User: How can a small helical binder cover a surface where hydrophobic side chains lie among charged ones, beside a proline-rich tail? The target is a SWIM-type domain-containing protein from Thermoprotei.

Target sequence: MKRPKWLDEGEVRRARREAWKIVKESLRGERTDSLAAAIIELYRDVPRRSWIVRAVTRLLLGTVDRVTRRTWRVYGVPALGDWYAWYVVSLEGGKYVCSCFSTRWGHVRRKRICTHIAAVILRRRQRLIEEYLSSEPSTP

Starting binder: MKKKDFTDEQYEKIMDKFAEKFVDKYAKSINKSGGSSSISKEEYEKLKKPVKHRLKEILSSELD

The predicted pose of the binder on its target:
């Protein structure tokens, strides 16, 4: 059985390097796909490049798994400081909630969103844009 | 000049390119009773406005 990529430190380092490239290209307007749009919008709210890079790294490793329309499983990446094997992110009343906020470490994070939530936001935005672009236009 | 202004410029550039993809799809599907699939550059740009508005709504709808 092959080990998950997010448990392999070499794979995580490679994904982080690629994430830096993707974020840099997005912020420069050199990348115009759905992920770039999601990154740019997130950066407008949280202008922290390394924080966004960490979220993109989680995406590239394939850690974000949609369970329902409003619930995601995000697998933990030890090389990124994760303690648990996976986290639950849910969208409740227009607010993202992550199970990491219910841990001892999570309760000290005041109102800031974690990179598990950030990864879900990026994936959700990417999917919504792709769905819009693939929908059939109607006659005005 | 602020980082926000710099980011807003890149944001609009990306939204323009996304809107172009949708407008191109629409132009191909436009019914033939109105003429050819060739539309003026001015008309093309006018069609991009509502598409950009919708894309921005999608990206800002994290509340749902």
């Amino acid at each position: 059985m092959k080990r998950p990529k997010w448990l392999d430190e070499g794979e995580v380092r490679r994904a982080r390097r690629e994430a830096w490239k993707i974020v840099k290209e997005s912020l420069r307007g050199e990348r115009t796909d759905s992920l770039a749009a999601a990154i740019i919008e997130l950066y407008r709210d949280v202008p922290r490049r390394s924080w966004i890079v960490r979220a993109v790294t989680r995406l590239l490793l394939g850690t974000v798994d949609r369970v329902t329309r409003r619930t995601w499983r995000v697998y933990g990446v030890p090389a990124l400081g994760d303690w648990y094997a996976w986290y639950v992110v849910s969208l409740e009343g227009g607010k993202y909630v992550c199970s990491c906020f219910s841990t001892r470490w999570g309760h000290v994070r005041r109102k800031r969103i974690c990179t598990h939530i950030a990864a879900v936001i990026l994936r959700r935005r990417q999917r919504l844009i792709e769905e819009y672009l693939s929908s059939e236009p109607s006659t005005p | 000049m602020k980082k926000k202004d710099f980011t807003d410029e890149q944001y609009e550039k990306i939204m323009d390119k996304f809107a172009e993809k949708f407008v191109d799809k629409y132009a191909k599907s436009i019914n033939k009773s109105g003429g050819s699939s060739s539309i003026s550059k001015e008309e093309y740009e006018k069609l991009k406005k509502p598409v950009k508005h919708r894309l921005k709504e999608i990206l800002s709808s994290e509340l749902d």

Advisor: It needs to bury the nonpolar patches without stranding the charges around them. All structures and binding effects here are a model's estimates, not measurements.

User: Taking the starting binder as the parent sequence, explain what changing its valine 51 to phenylalanine does to binding.

Advisor: It leaves predicted binding about the same. In the second helix, valine only grazes the target's Tyr132. The ring rests against it, but the binder's Leu55 loses that contact, so the changes may cancel.

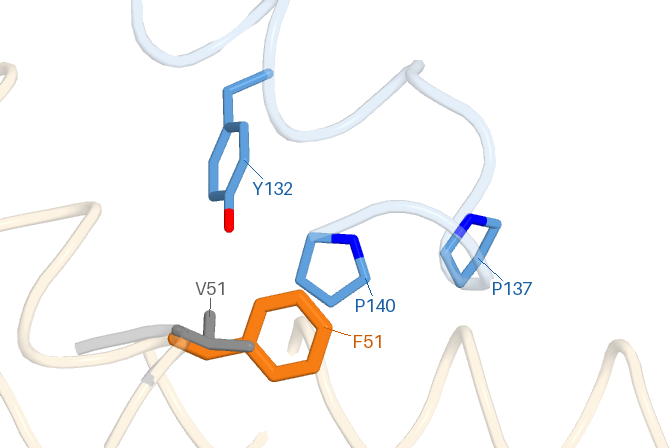
Valine 51 to phenylalanine near the target's Tyr132, Pro137 and Pro140, with the old side chain gray, the new one orange and target residues blue. Only one of the repeated predictions is pictured each time, with dashes for its possible hydrogen bonds; some don't hold up in repeat predictions, and the text doesn't count them.

User: Is the tyrosine 26 to leucine variant predicted to bind more strongly?

Advisor: No, it appears comparable. This first-helix tyrosine lies against the target's Pro137 and Pro140, whereas leucine finds no lasting partner. The binder's Met15 gains the target's Ile40, perhaps compensating.

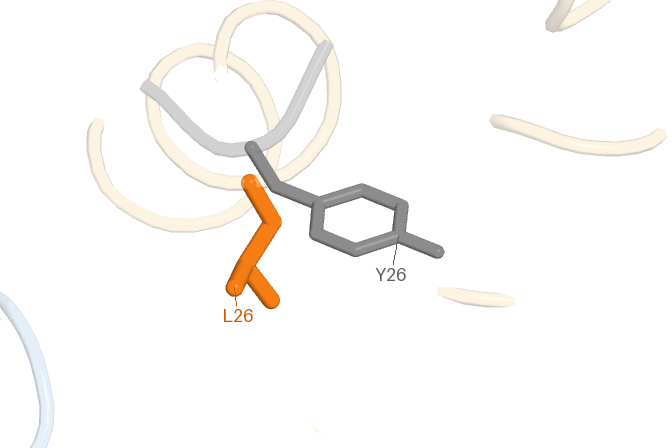
Tyrosine 26 to leucine, with the old binder overlaid on the new pose.

User: Is binding enhanced by isoleucine 14 to phenylalanine with arginine 54 to isoleucine?

Advisor: No, it is predicted to be essentially unaltered. On the first helix, Phe14 extends beyond the target's Ile40 to Thr32, Ala36 and Ala37, while Ile54 meets Tyr132 as arginine did. Losses at the binder's Phe22, Lys25 and Leu55 may offset the added coverage.

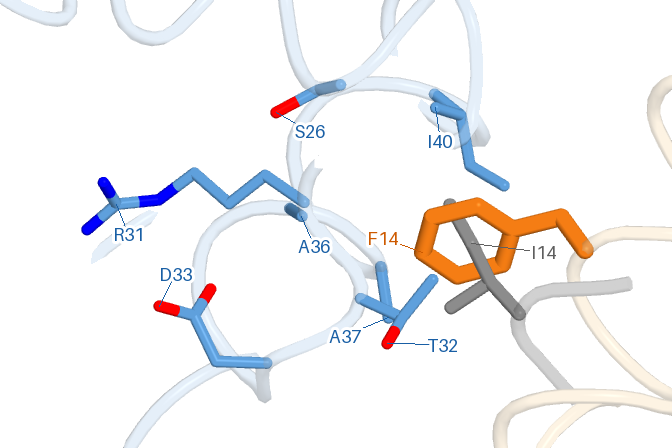
Isoleucine 14 to phenylalanine near the target's Thr32, Ala36, Ala37 and Ile40.

User: Explain the effect of lysine 13 to threonine with isoleucine 14 to leucine.

Advisor: Predicted binding hardly changes. Neither residue at 13 holds the target. Leu14 keeps the target's Ile40 and adds Leu27 and Gly29, but the binder's Lys17 and Phe22 each give up a contact.

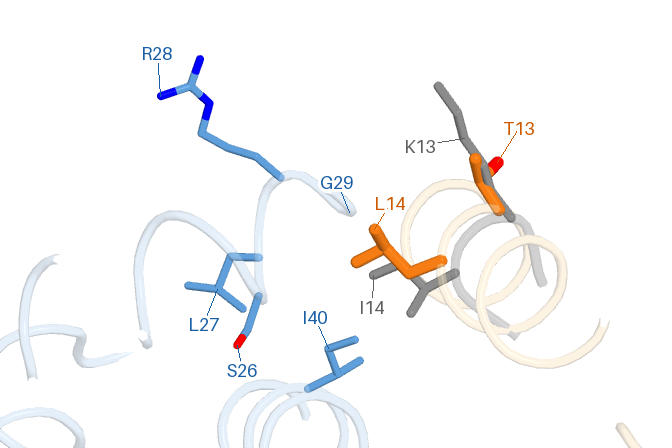
Lysine 13 to threonine and isoleucine 14 to leucine, overlaid near the target's Leu27, Gly29 and Ile40.

User: Is the phenylalanine 22 to alanine variant expected to bind more strongly?

Advisor: No, it looks comparable. The first-helix ring covers the target's Tyr132, Leu133 and Pro137, while alanine merely brushes Leu133. The binder's Met15 picks up the target's Ile40, but the contacts do not readily explain such tolerance.

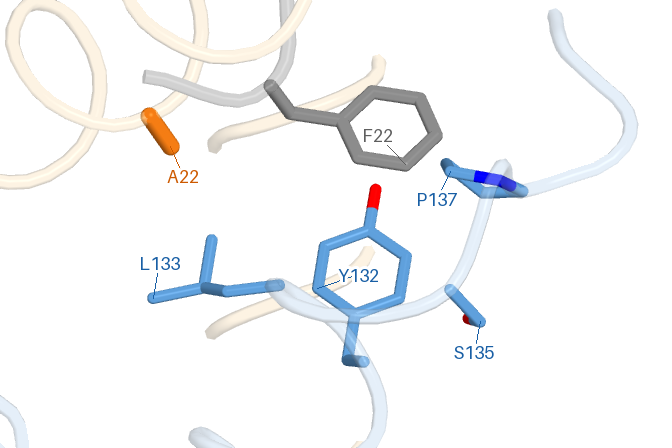
Phenylalanine 22 to alanine near the target's Tyr132, Leu133 and Pro137.

User: Does tyrosine 26 to leucine with leucine 59 to lysine enhance binding?

Advisor: No, the prediction is much the same. Leu26 again lets go of the target's tail. Leu59, in the second helix, sits among the target's Ala37, Glu41, Arg125 and Ile129; lysine instead forms a salt bridge with Asp45, and the pose shifts. Charge pairing may make up for lost burial.

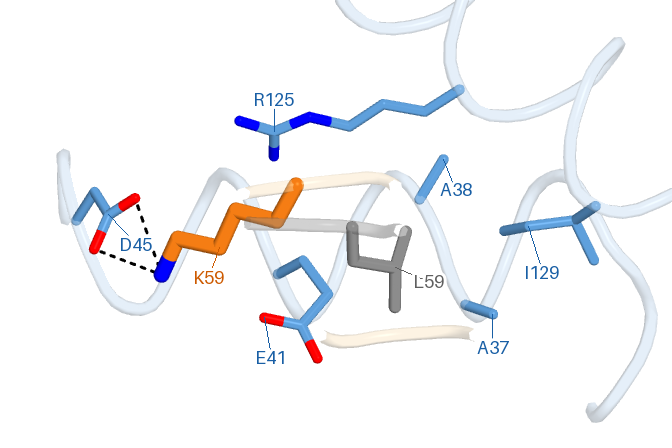
Leucine 59 to lysine near the target's Ala37, Glu41, Asp45, Arg125 and Ile129.

User: Explain what aspartate 64 to methionine does.

Advisor: It leaves expected binding unchanged. The terminal aspartate skims the target's Gly94 and Arg124, whereas methionine leans on Leu128. A hydrophobic contact from a loose chain end may be worth little.

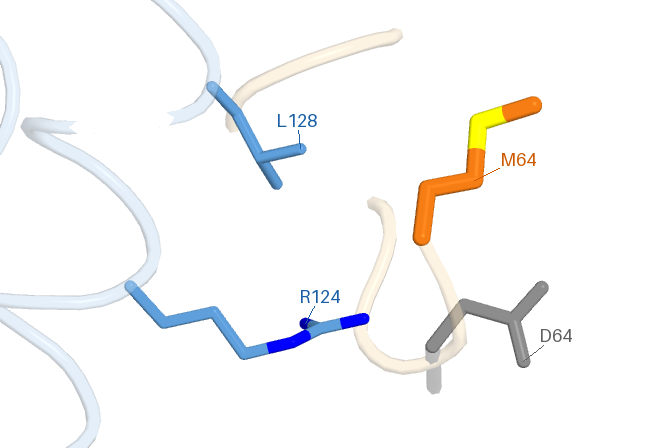
Aspartate 64 to methionine, overlaid near the target's Arg124 and Leu128.

User: Is the variant with isoleucine 58 to asparagine and glutamate 62 to glutamine predicted to bind more strongly?

Advisor: No, it appears to bind more weakly, with no reliable placement on the target. In the parent sequence, second-helix Ile58 covers the target's Leu128, Ile129 and Tyr132, and loop residue Glu62 pairs with Arg124 and Arg125. Losing either hydrophobic burial or charge could be responsible, so the substitution pair is dropped.

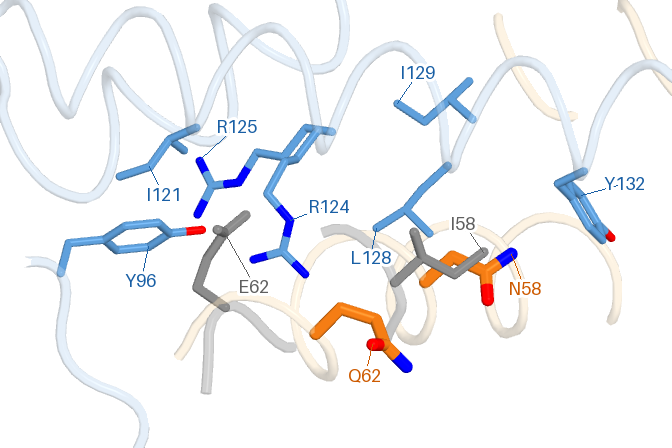
Isoleucine 58 to asparagine and glutamate 62 to glutamine near the target's Arg124, Arg125, Leu128, Ile129 and Tyr132.

User: Is binding enhanced by glutamine 10 to arginine with lysine 13 to valine?

Advisor: No, the computed binding is essentially unaltered. In the first helix, Arg10 replaces glutamine's glancing contacts with a hydrogen bond to the target's Leu27 backbone. Position 13 stays unengaged, and the binder's Phe22 and Lys25 lose contacts.

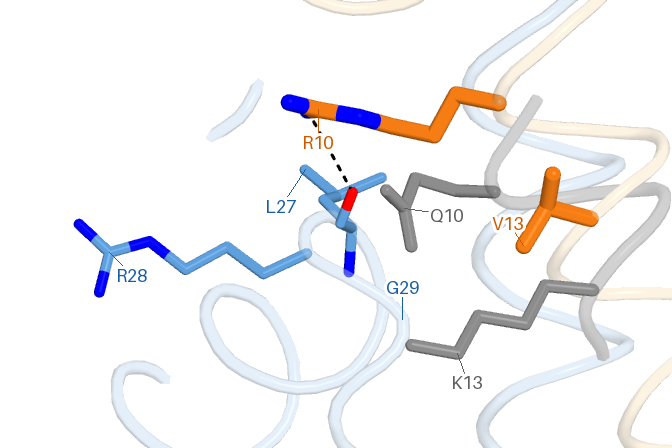
Glutamine 10 to arginine and lysine 13 to valine near the target's Leu27, Arg28 and Gly29.

User: Explain what threonine 7 to isoleucine does.

Advisor: It greatly enhances predicted binding, and this variant becomes the parent sequence. Threonine, early in the first helix, has no stable partner. Isoleucine nestles against the target's Leu27, Tyr43 and Arg44, and the binder's Phe6, Gln10 and Ile14 gain contacts too. Swapping a hydroxyl for hydrocarbon probably fills a nonpolar patch and seats this end of the helix.

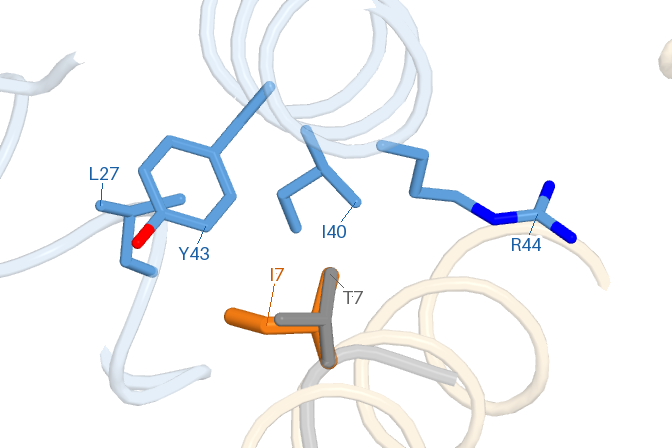
Threonine 7 to isoleucine near the target's Leu27, Ile40, Tyr43 and Arg44.

User: Is the variant with lysine 25 to phenylalanine and glutamate 62 to tryptophan expected to bind more strongly?

Advisor: No, it appears far weaker and is discarded. First-helix Lys25 hydrogen-bonds to the backbone of the target's Leu133 and Ser135, while Glu62 bonds to Tyr96 and pairs with Arg125. The aromatic replacements keep none of these bonds and scarcely reach the target. Either substitution could be the costly one.

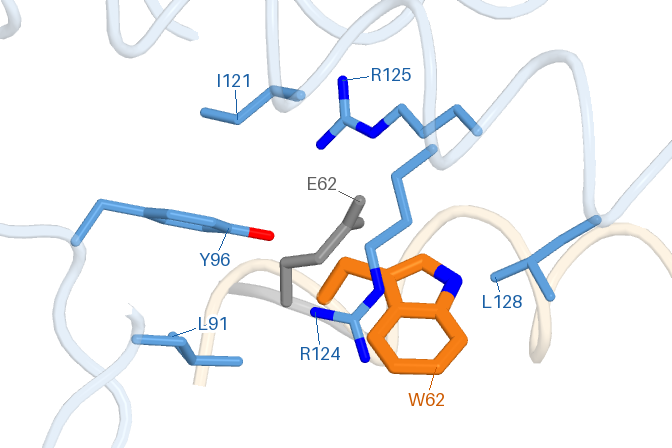
Glutamate 62 to tryptophan near the target's Tyr96, Arg124 and Arg125.

User: Is binding enhanced by isoleucine 58 to histidine?

Advisor: No, it is predicted to be diminished, so isoleucine stays. Histidine keeps the target's Tyr132 but loses Leu128 and Ile129. As with asparagine, a polar side chain seems poorly suited to this hydrophobic patch.

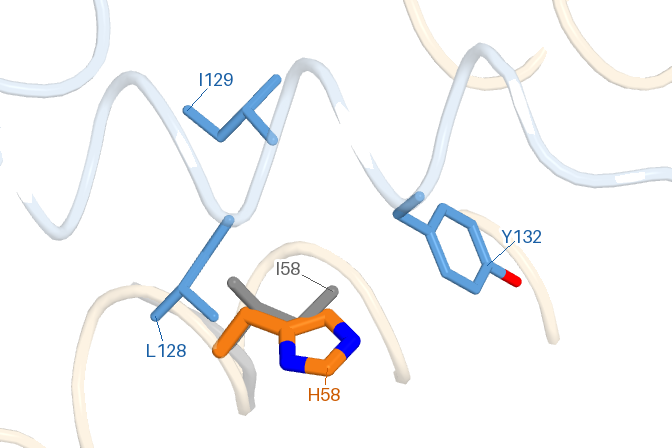
Isoleucine 58 to histidine near the target's Leu128, Ile129 and Tyr132.

User: Explain the effect of isoleucine 14 to valine with leucine 59 to tyrosine.

Advisor: It severely impairs predicted binding, leaving no trustworthy pose, and is not kept. Valine may underfill the space Ile14 occupies by the target's Thr32, Ala36, Ala37 and Ile40. A rigid tyrosine may crowd the site by Arg125 and Ile129, which flexible lysine could escape. The effects cannot be separated.

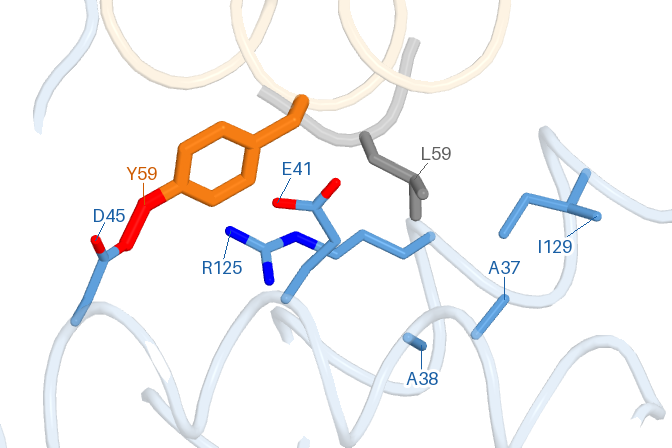
Leucine 59 to tyrosine near the target's Ala37, Glu41, Arg125 and Ile129.

User: Is the variant with tyrosine 26 to tryptophan and serine 29 to lysine predicted to bind more strongly?

Advisor: No, it appears comparable. Trp26 still lies along the target's tail, trading a hydrogen bond to Thr139 for one to the Ser138 backbone. Lys29 forms a salt bridge with the target's Glu136, where serine only brushed Pro137. However, the binder's Pro50 and Val51 lose the target's Pro140.

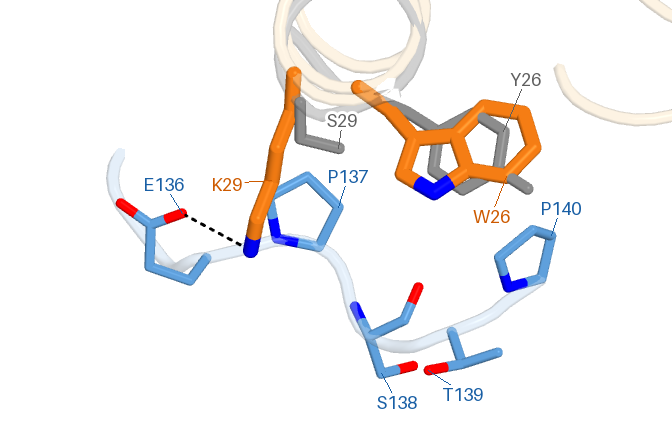
Tyrosine 26 to tryptophan and serine 29 to lysine beside the target's Glu136 through Pro140.

User: Is binding enhanced by phenylalanine 22 to tyrosine with serine 61 to glycine?

Advisor: Yes, it is predicted to be enhanced, and both substitutions enter the parent sequence. Tyr22 retains the target's Tyr132 and Pro140, adds Pro137 and hydrogen-bonds to the Ser138 backbone. Gly61 gives up serine's faint contact with the target's Arg124, and the binder's Glu62 loses its salt bridge. The hydroxyl may secure the tail, though glycine's flexibility could also contribute.

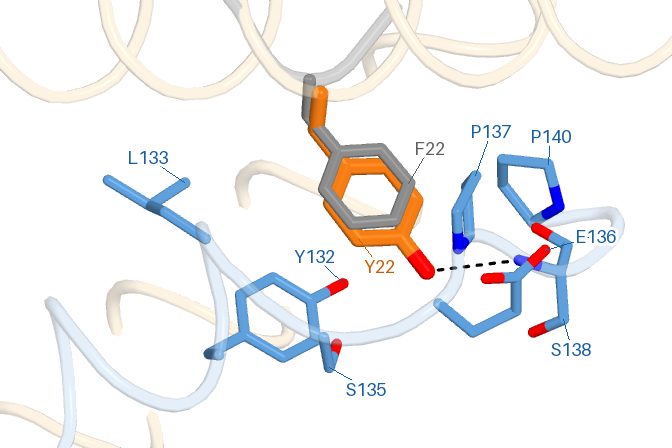
Phenylalanine 22 to tyrosine near the target's Tyr132, Pro137, Ser138 and Pro140.

User: Explain what lysine 2 to leucine with phenylalanine 18 to asparagine does.

Advisor: It enhances predicted binding, and both are carried forward. Leu2, in the opening loop, reaches the target's Leu27, where lysine had no regular contact. First-helix Asn18 surrenders the ring's contacts with the target's Asp33, Ser34, Ala37 and Ile129, but keeps Leu133 and hydrogen-bonds to the Thr32 backbone. The binder's Ile7, Ile14 and Met15 gain contacts, suggesting a snugger helix, though neither substitution can be credited alone.

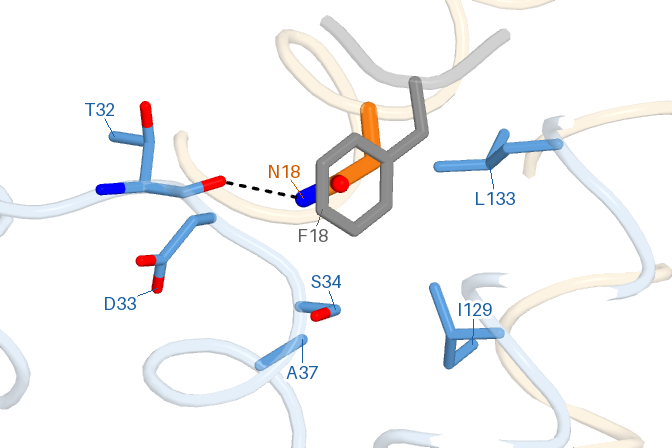
Phenylalanine 18 to asparagine near the target's Thr32, Ala37, Ile129 and Leu133.

User: Which design is best overall, and what does this target want?

Advisor: That last variant, which has a confidently modelled interface and is predicted to bind far better than the start.

Final binder: MLKKDFIDEQYEKIMDKNAEKYVDKYAKSINKSGGSSSISKEEYEKLKKPVKHRLKEILSGELD

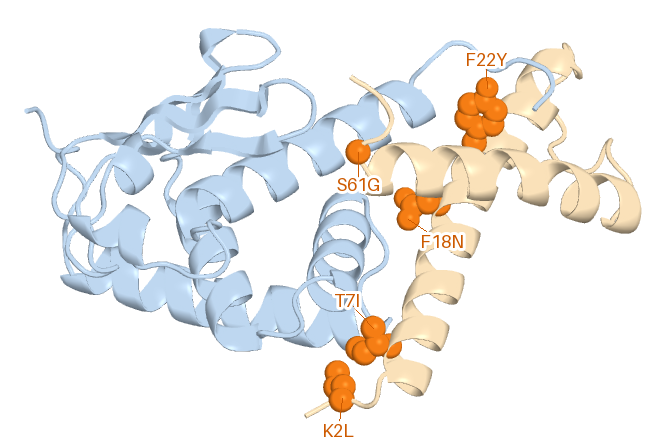
The final complex, with the target pale blue, the binder pale orange and side chains that differ from the start as orange spheres.

The predictions most clearly favor hydrophobic isoleucine at binder position 7, by the target's Leu27 and Tyr43, and at 58, over Leu128, Ile129 and Tyr132. The binder's Tyr11, Ile14 and Leu59 cover the surface around the target's Ala37, Ile40 and Glu41, while its Asp8 pairs with the target's Arg44.

Along the target's loop and tail, they favor backbone hydrogen bonds from the binder's Asn18, Tyr22 and Lys25, with Leu2 adding nonpolar cover, although these positions change only in paired substitutions or, for 22, tolerate alanine. Binder positions 13, 26, 51 and 64 appear forgiving. The predictions argue against polar residues at 58, aromatics at 25 and 62 together, and valine at 14 combined with tyrosine at 59.